# Pairing a minibinder with a strand edge on an Acinetobacter DUF427 protein

An exposed β-strand edge poses an awkward chemical problem. Its backbone groups already hydrogen-bond to water, so a binder has to replace those bonds accurately while fitting its side chains among greasy and charged neighbours. Here the edge belongs to a DUF427 domain-containing protein from an unclassified Acinetobacter, and the binder has 73 residues. All structures and binding effects below are computed predictions, not measurements.

Target sequence: MYSKDYFIKTDERNTPVTIIRDGGIWGAACIHRVYINNKKVFALKPNERATVYLSPQEYEIKVDLAASSFCPYSQVEEMINLEPNSQHTYRIASTLSVNEALQLIKVN

Starting binder: DEAEKIAYRLFKKQGLTDVKASEDESGNKIFKAKDKDSNIYIIYVFDKKEDKLRQLYYIDEDGDVYGSEKEVN

A model of the two together, with the target as the first chain:
Amino acid sequence: MYSKDYFIKTDERNTPVTIIRDGGIWGAACIHRVYINNKKVFALKPNERATVYLSPQEYEIKVDLAASSFCPYSQVEEMINLEPNSQHTYRIASTLSVNEALQLIKVN
Amino acid sequence: DEAEKIAYRLFKKQGLTDVKASEDESGNKIFKAKDKDSNIYIIYVFDKKEDKLRQLYYIDEDGDVYGSEKEVN
């Protein structure tokens, strides 16, 4: 089940967080799933991005892969702290490393 | 009114149907439209301050939500 409320900005949830998935051939068959405090929020295909709106507090951002024959499971977690009147952008990067296939990289 | 004209023009051009509208807390119009040939739904917001229609996400036939933010020109 997906939590869709975060896509809509509110007075309480007004801090934008953008998650970007790189384009590329590696892992193109893998769907990246994004979780905020263990709630599934959205998936990303290559070259997709989403902006969600959260209240200014600490969150756990998790990204994992939907396991399949062509997509070994992997995940990455990052604790982020959202300050009032801020904006945050993260990029999901894939590596060739079997043990560390996913990274979340802060973009400014 | 102007936001609805822009949005419905786009929806007709792209073959989107069953449009439902609502508003966010700031009065920006939110549109949910269905693809004519499938059970895929696409959600848009019209940002009043920037006077632009923006796609937020879509829901595929399996109910999966995909982040697909982009401006719609």
């Amino acid at each position: 089940m997906y939590s869709k409320d975060y896509f809509i900005k509110t007075d309480e949830r007004n801090t934008p967080v953008t998650i970007i998935r790189d384009g590329g051939i590696w892992g193109a068959a893998c769907i990246h799933r994004v979780y905020i405090n263990n709630k599934k929020v959205f998936a990303l295909k290559p070259n997709e991005r989403a902006t969600v709106y959260l209240s200014p507090q600490e969150y756990e951002i998790k990204v994992d892969l939907a396991a399949s024959s062509f997509c070994p499971y992997s995940q990455v977690e990052e604790m982020i702290n959202l300050e009032p009147n801020s904006q945050h952008t993260y990029r999901i990067a894939s590596t060739l490393s079997v043990n560390e296939a996913l990274q979340l990289i802060k973009v400014n | 009114d102007e936001a609805e004209k822009i949005a419905y023009r786009l929806f007709k051009k792209q073959g989107l149907t069953d449009v439902k509208a609502s508003e966010d807390e700031s009065g920006n119009k939110i549109f949910k439209a269905k693809d004519k040939d499938s059970n895929i739904y696409i959600i848009y917001v019209f940002d009043k301050k920037e006077d632009k229609l923006r796609q937020l996400y879509y829901i595929d036939e399996d109910g999966d939500v995909y982040g697909s933010e982009k401006e719609v020109n």

In the starting model, binder strand 5 and the following loop, from Val65 to Glu69, make backbone hydrogen bonds with target Ala43 and Arg49. Binder Tyr57 and Val65 lie against target Lys4 and Phe7, while binder Glu25 reaches target Thr10 and Asp11. Changes always refer to binder residues, and each variant is built on and compared with the incumbent, the best design so far.

## The pairing strand and its neighbours

In this binder, changing Glu25 to Leu and Gly67 to Phe sharply reduces predicted binding. The variant has no reliable docked structure. Glu25 had hydrogen-bonded to the backbone of target Asp11, which a leucine side chain cannot do, and Gly67 had paired with target Ala43, where a ring may crowd the strands. Either change could be responsible.

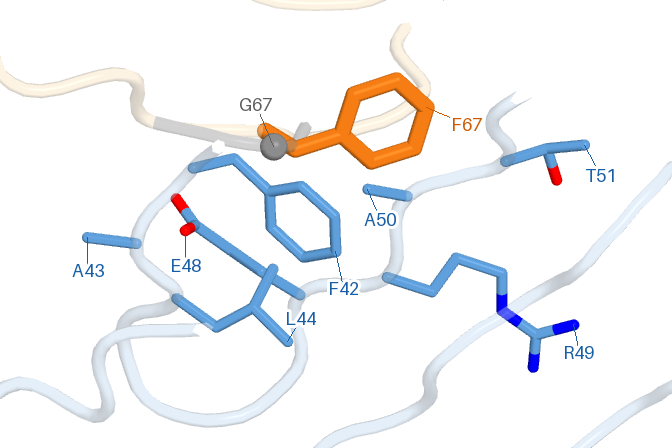
Gly67 to Phe near target Phe42, Ala43 and Ala50, with the old side chain gray, the new one orange and target residues blue, as in all close-ups. The close-ups each come from a single predicted structure, whose polar contacts are dashed; the description keeps to bonds found in a majority of the models.

A note on Asp64 to Tyr with Glu69 to Trp: predicted binding goes far down. Again the model cannot place the binder with confidence. The originals hold opposite ends of the pairing segment, Asp64 hydrogen-bonding to target Tyr2 and Glu69 to target Arg49 and Thr51. Large aromatics may fit these spots poorly.

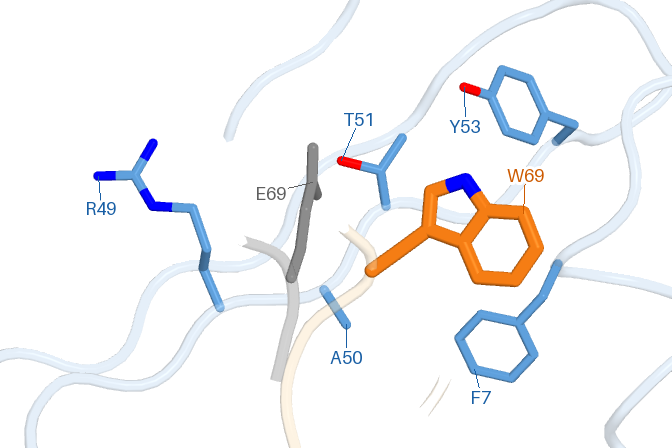
Glu69 to Trp beside target Arg49, Ala50 and Thr51.

The predicted outcome of Lys48 to Tyr plus Ile59 to Ala is a large loss of binding. Binder position 48 has no stable target contact either way, but Ala59 no longer reaches target Lys4, whose long hydrocarbon stem offers a packing surface. Binder Glu25 also lets go of its target loop. New contacts from binder Leu56 and Tyr58 to target Ile8 and Glu48, respectively, apparently do not compensate.

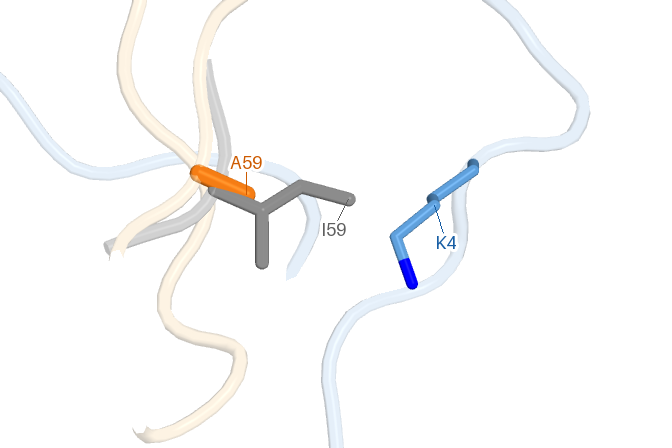
Ile59 to Ala next to target Lys4.

For the variant with Tyr57 to Lys and Glu69 to Ser, we'd expect much weaker binding than the incumbent's. No dependable pose emerges. Lysine puts a positive charge where the ring had rested on target Lys4 and Phe7, and serine has less reach than the glutamate that engaged target Arg49 and Thr51.

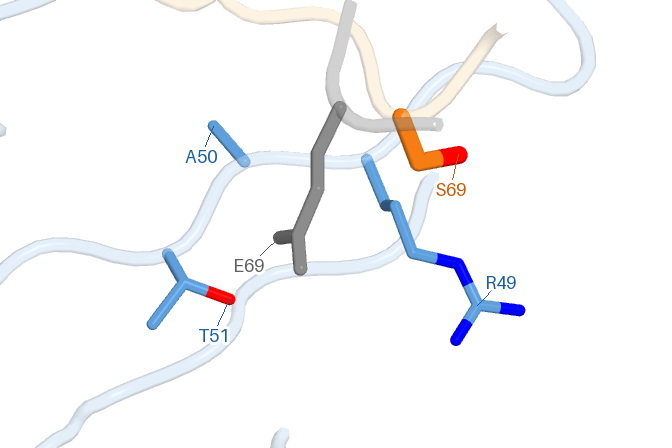
Glu69 to Ser facing target Arg49, Ala50 and Thr51.

## The target's Phe7 patch and Asp11 loop

Together, Glu25 to Tyr, Arg54 to Thr, Tyr57 to Phe and Val65 to Ile reduce predicted binding. Phe57 and Ile65 keep their predecessors' partners, and position 54 gives up only a glancing touch on target Tyr53. Tyr25 rests against target Asp11 but loses the backbone hydrogen bond and the contact with target Thr10. Binder Asp64 also loses its hydrogen bond to target Tyr2. The loop change is a plausible cause, though it is not isolated.

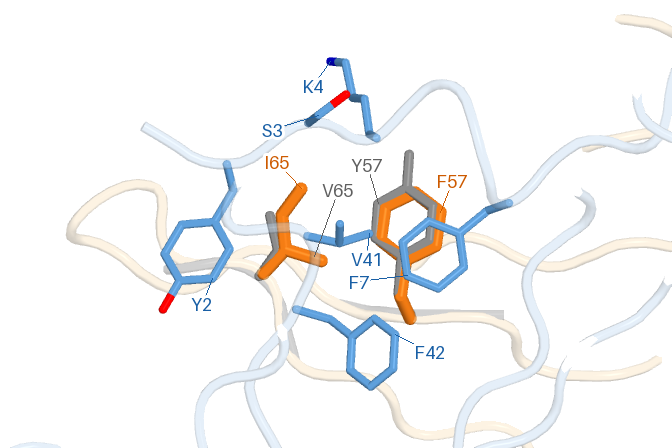
Val65 to Ile and Tyr57 to Phe around target Tyr2, Lys4, Phe7 and Phe42.

With Tyr57 to Lys and Val65 to Leu, predicted binding goes down steeply. The binder finds no convincing placement. Val65 had nestled among target Tyr2, Lys4, Phe7 and Phe42, and leucine brings a different shape with less preference for a strand. Both variants containing Lys57 lack a reliable pose, which suggests, without proving it, that a cation suits this patch poorly.

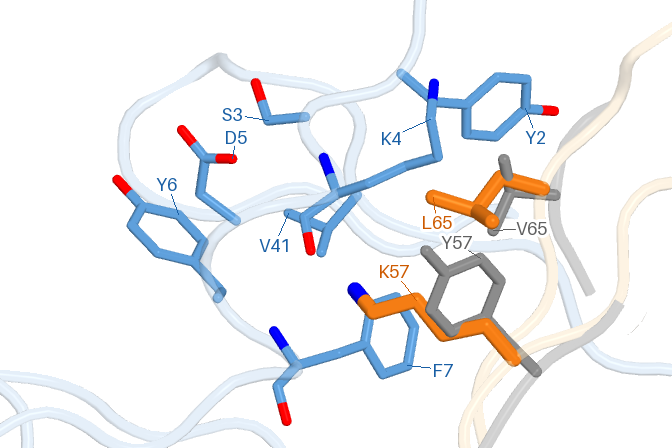
Val65 to Leu and Tyr57 to Lys, overlaid on the earlier design's pose, near target Tyr2, Lys4 and Phe7.

The outcome of Ala21 to Val, Ser26 to Asp, Ser38 to Lys and Ile40 to Arg is a predicted gain in binding. The contacts do not explain it. Positions 21, 38 and 40 make no lasting target contact, Asp26 brings a like charge near target Asp11, and binder Asp64 loses its hydrogen bond to target Tyr2. An effect on the binder's own fold is possible. All four changes carry forward in the new incumbent.

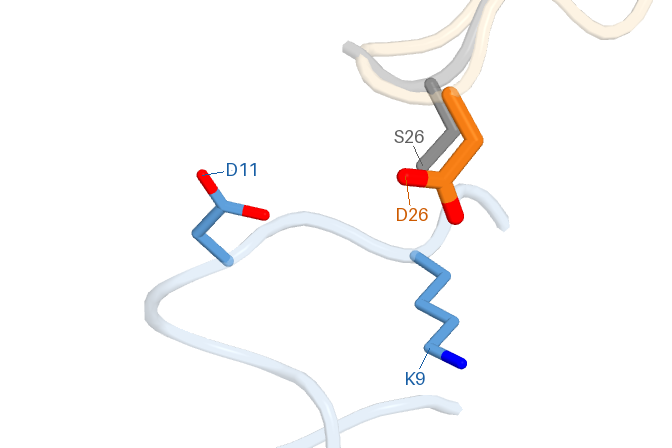
Ser26 to Asp near target Lys9 and Asp11.

For Asp26 to Met, Arg54 to His, Leu56 to Met and Val65 to Arg, we'd expect binding far weaker than the incumbent's. Met26 trades the like-charge pairing for contact with target Lys9 and Thr10, Met56 settles onto target Phe7 and Ile8, and His54 stays clear of the target. Arg65 keeps its backbone bond and both phenylalanine contacts but leaves target Tyr2 and Lys4, as do binder Tyr57, Ile59 and Asp64. Repulsion between arginine and target Lys4 could be opening this corner.

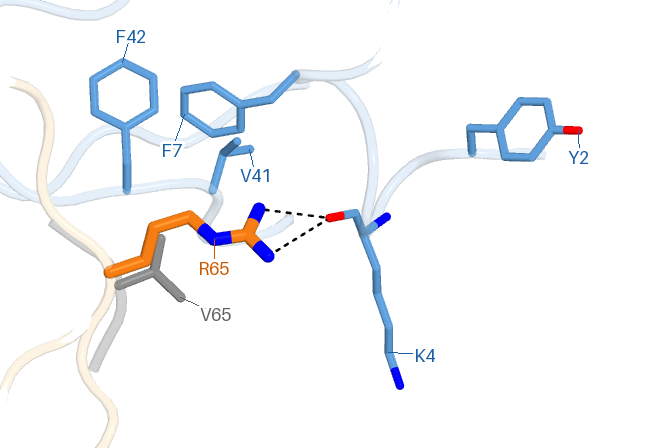
Val65 to Arg among target Tyr2, Lys4, Phe7 and Phe42.

In this binder, Asp24 to Gln with Tyr57 to Val greatly reduces predicted binding. Gln24 turns a marginal contact with target Ile8 into real packing, but Val57 reaches only target Phe7, leaving target Lys4. Binder Glu25 also loses target Thr10, and Asp26 is no longer close to target Asp11. Valine is probably too short to cover what the ring covered.

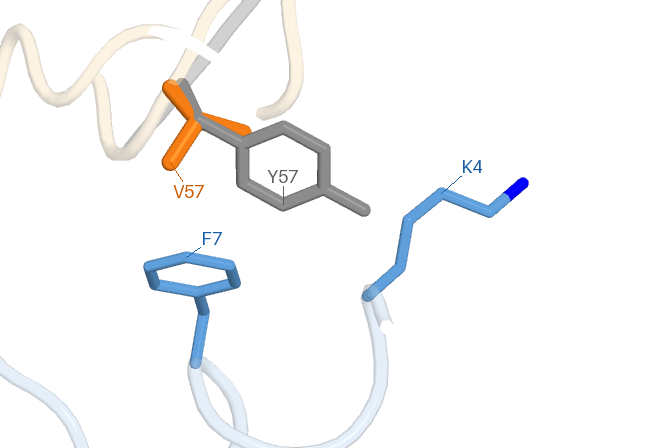
Tyr57 to Val beside target Lys4 and Phe7.

## Along the edge from target Tyr2 to Thr51

A note on Val45 to His with Asp64 to Ile: predicted binding goes up. Binder position 45 has no persistent target contact before or after. Ile64 lies against target Tyr2 as the aspartate did, but the incumbent's aspartate had already lost its hydrogen bond there. A nonpolar, strand-favoring side chain plausibly suits that ring better, although His45 may contribute indirectly. Both changes are kept, and this variant becomes the incumbent.

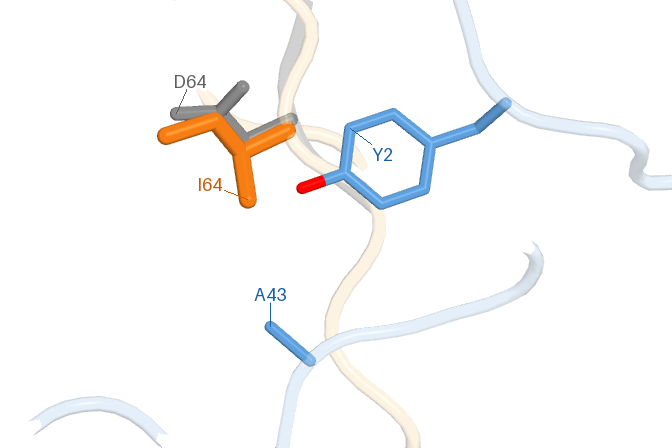
Asp64 to Ile with target Tyr2 and Ala43.

The predicted outcome of Glu25 to Gly, Ile64 to Phe, Gly67 to Ala and Glu69 to Ser is a heavy loss of binding. Phe64 still meets target Tyr2, and Ala67 keeps the backbone pairing while adding contacts with target Phe7, Phe42 and Ala50. However, Gly25 abandons the target loop, and Ser69 keeps its bonds to the target backbone but loses the one to the Thr51 side chain. Binder Val65 slips off target Phe7, Ile59 off target Lys4 and Tyr58 off target Lys45. Even a methyl at 67 may displace its neighbours.

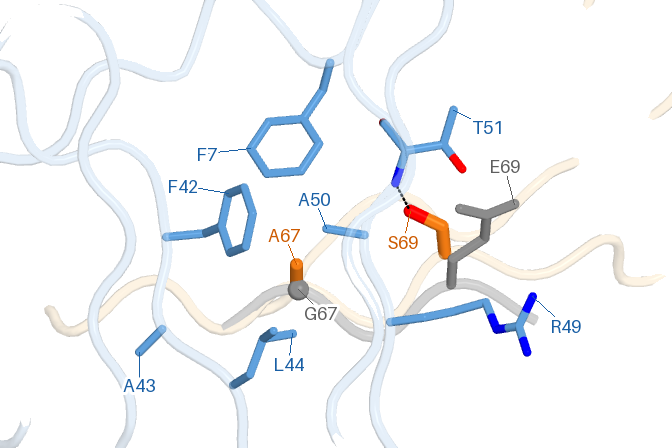
Gly67 to Ala and Glu69 to Ser near target Phe7, Phe42, Ala50 and Thr51.

For Gly67 to Tyr with Glu69 to Tyr, we'd expect much weaker binding than the incumbent's. Tyr67 touches target Phe7, Ala50 and Thr51 but forfeits the backbone bond to target Ala43. Tyr69 makes no stable contact, and binder Glu25 loses its bond to target Asp11. The added bulk seems to cost the strand pairing.

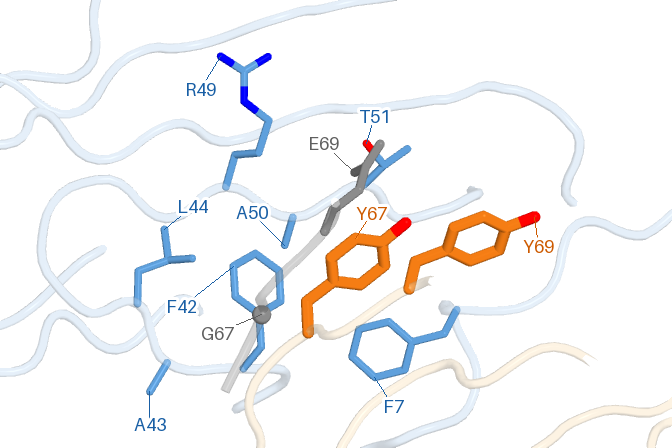
Gly67 to Tyr and Glu69 to Tyr along target Phe7, Ala43, Arg49 and Thr51.

Combining Glu25 to Arg, Ile30 to Arg, Tyr57 to His and Gly67 to Ile severely reduces predicted binding. The complex cannot be modelled with confidence. These changes remove a hydrogen-bond acceptor, put charge where Ile30 met target Ile8, shrink the ring beside target Phe7 and add bulk at the strand edge, so no single cause can be assigned.

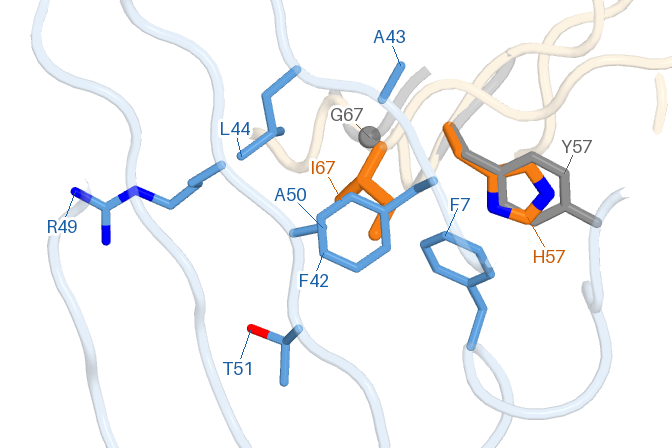
Gly67 to Ile and Tyr57 to His, superimposed on the earlier design's pose, near target Phe7, Phe42 and Ala43.

With Asp24 to Glu, Glu25 to Lys, Tyr58 to Glu and Glu69 to Lys, predicted binding goes far down. Glu24 still only grazes target Ile8. Lys25 and Glu58 look complementary to target Asp11 and Lys45, yet neither holds a contact, and Tyr58's hydrogen bond to that lysine is gone. Lys69 leaves target Arg49 and Thr51 for Asn47. Binder Arg40 gains a salt bridge to target Glu48 but also approaches target Lys45. Matching charges on paper appears to be a poor substitute for well-placed hydrogen bonds.

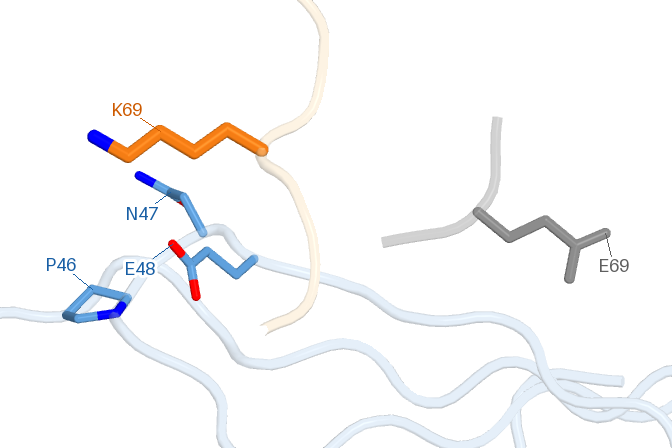
Glu69 to Lys, with the old binder laid onto the new pose, near target Pro46, Asn47 and Glu48.

The outcome of Asp24 to Pro with Gly67 to Arg is a large predicted loss of binding. The binder shifts on the target. Arg67 hydrogen-bonds to the backbone of target Phe7 and Thr51 and packs among target Phe7, Phe42 and Ala50, but the pairing with target Ala43 disappears. Pro24 makes no contact, and neighbouring Glu25 loses its hold. Arginine may act as a wedge, while proline may distort the approach to the loop.

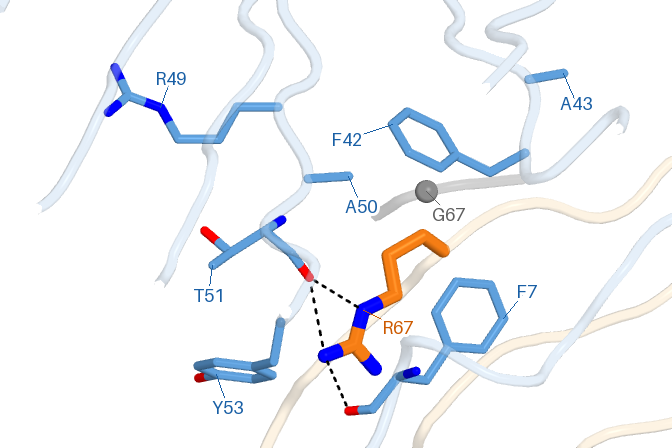
Gly67 to Arg among target Phe7, Phe42, Ala50 and Thr51.

## The two faces of the pairing strand

For Tyr66 to Asp with Ser68 to Asp, we'd expect binding far below the incumbent's. No trustworthy pose results. Tyr66 had covered target Ile31, Ala43 and Lys45, and Ser68 had paired with the backbone of target Arg49. Aspartate offers little packing surface and favors strands poorly, which may outweigh any attraction to the nearby basic residues.

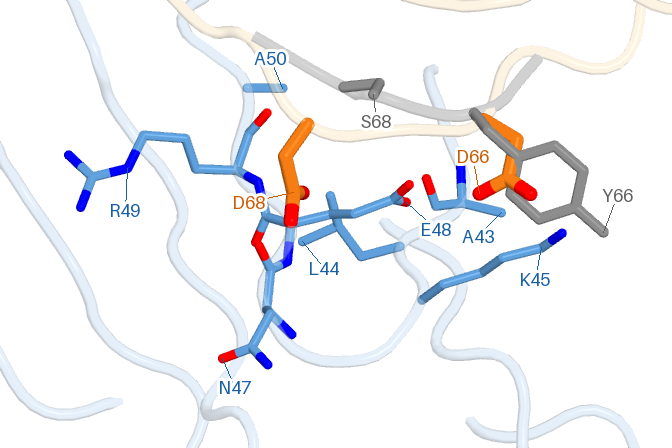
Tyr66 to Asp and Ser68 to Asp, placed on the earlier design's pose, near target Ala43, Lys45 and Arg49.

In this binder, Tyr57 to Val, Gly63 to Leu, Ile64 to Leu and Gly67 to Tyr strongly reduce predicted binding. The docking is too uncertain to read contacts from. Gly63 had brushed target Tyr2 and Ile64 had packed against it, so that corner is reshaped, while Val57 and Tyr67 each featured in an earlier variant that lost ground.

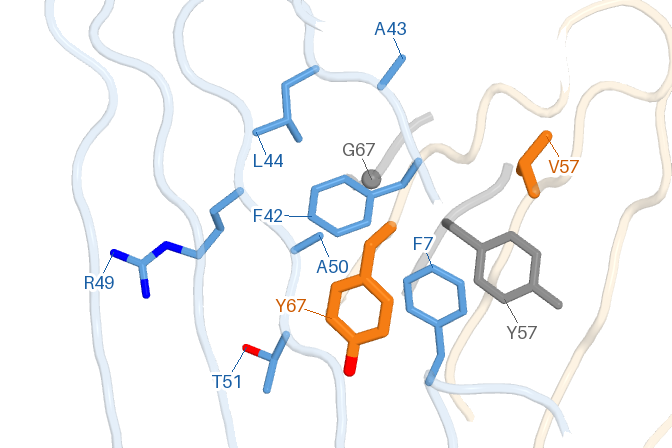
Gly67 to Tyr and Tyr57 to Val near target Phe7, Phe42 and Ala43.

A note on Val65 to Leu with Glu69 to Ala: predicted binding drops a long way. Leu65 retains all of valine's partners, whereas Ala69 loses target Arg49 and Thr51 entirely. Binder Tyr58 switches from target Lys45 to Glu48, and Ile59 leaves target Lys4. The missing anchor at 69 is the more visible explanation, though leucine may contribute.

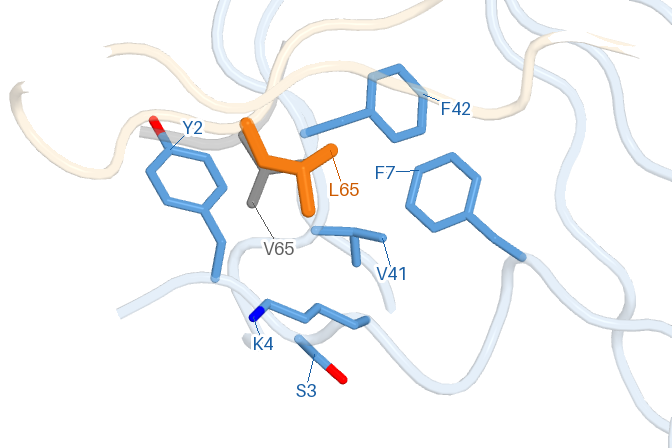
Val65 to Leu against target Tyr2, Lys4, Phe7 and Phe42.

## What the target asks of a binder

The best design overall carries Ala21 to Val, Ser26 to Asp, Ser38 to Lys, Ile40 to Arg, Val45 to His and Asp64 to Ile. It is predicted to bind far better than the start, with a confidently modelled interface.

Final binder: DEAEKIAYRLFKKQGLTDVKVSEDEDGNKIFKAKDKDKNRYIIYHFDKKEDKLRQLYYIDEDGIVYGSEKEVN

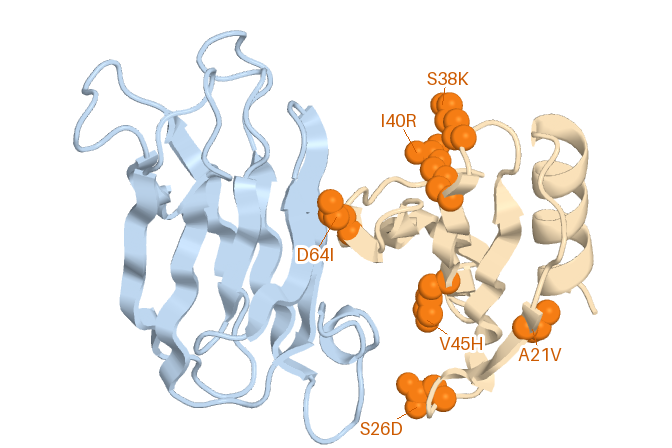
The whole final complex, with the target pale blue, the binder pale orange and side chains that differ from the start as orange spheres.

Because changes always came in groups, preferences at single positions are inferences. The predictions favor intact backbone pairing from binder Val65 and Gly67 to target Ala43, and from Ser68 and Glu69 to target Arg49. Position 67 does best as glycine, and 69 as a glutamate that also bonds to target Thr51.

Around target Tyr2, Lys4, Phe7 and Ile8, they favor uncharged packing: compact Val65, aromatic Tyr57, and isoleucines at 30, 59 and 64. Binder Tyr66 covers target Ile31 and Ala43, Tyr58 hydrogen-bonds to target Lys45, and Glu25 holds the backbone of target Asp11 despite their like charges.

The models argue against bulk at 67, positive charge at 57 or 65, aspartates at 66 and 68 together, and any new contact bought at the expense of the strand pairing or the glutamate anchors at 25 and 69.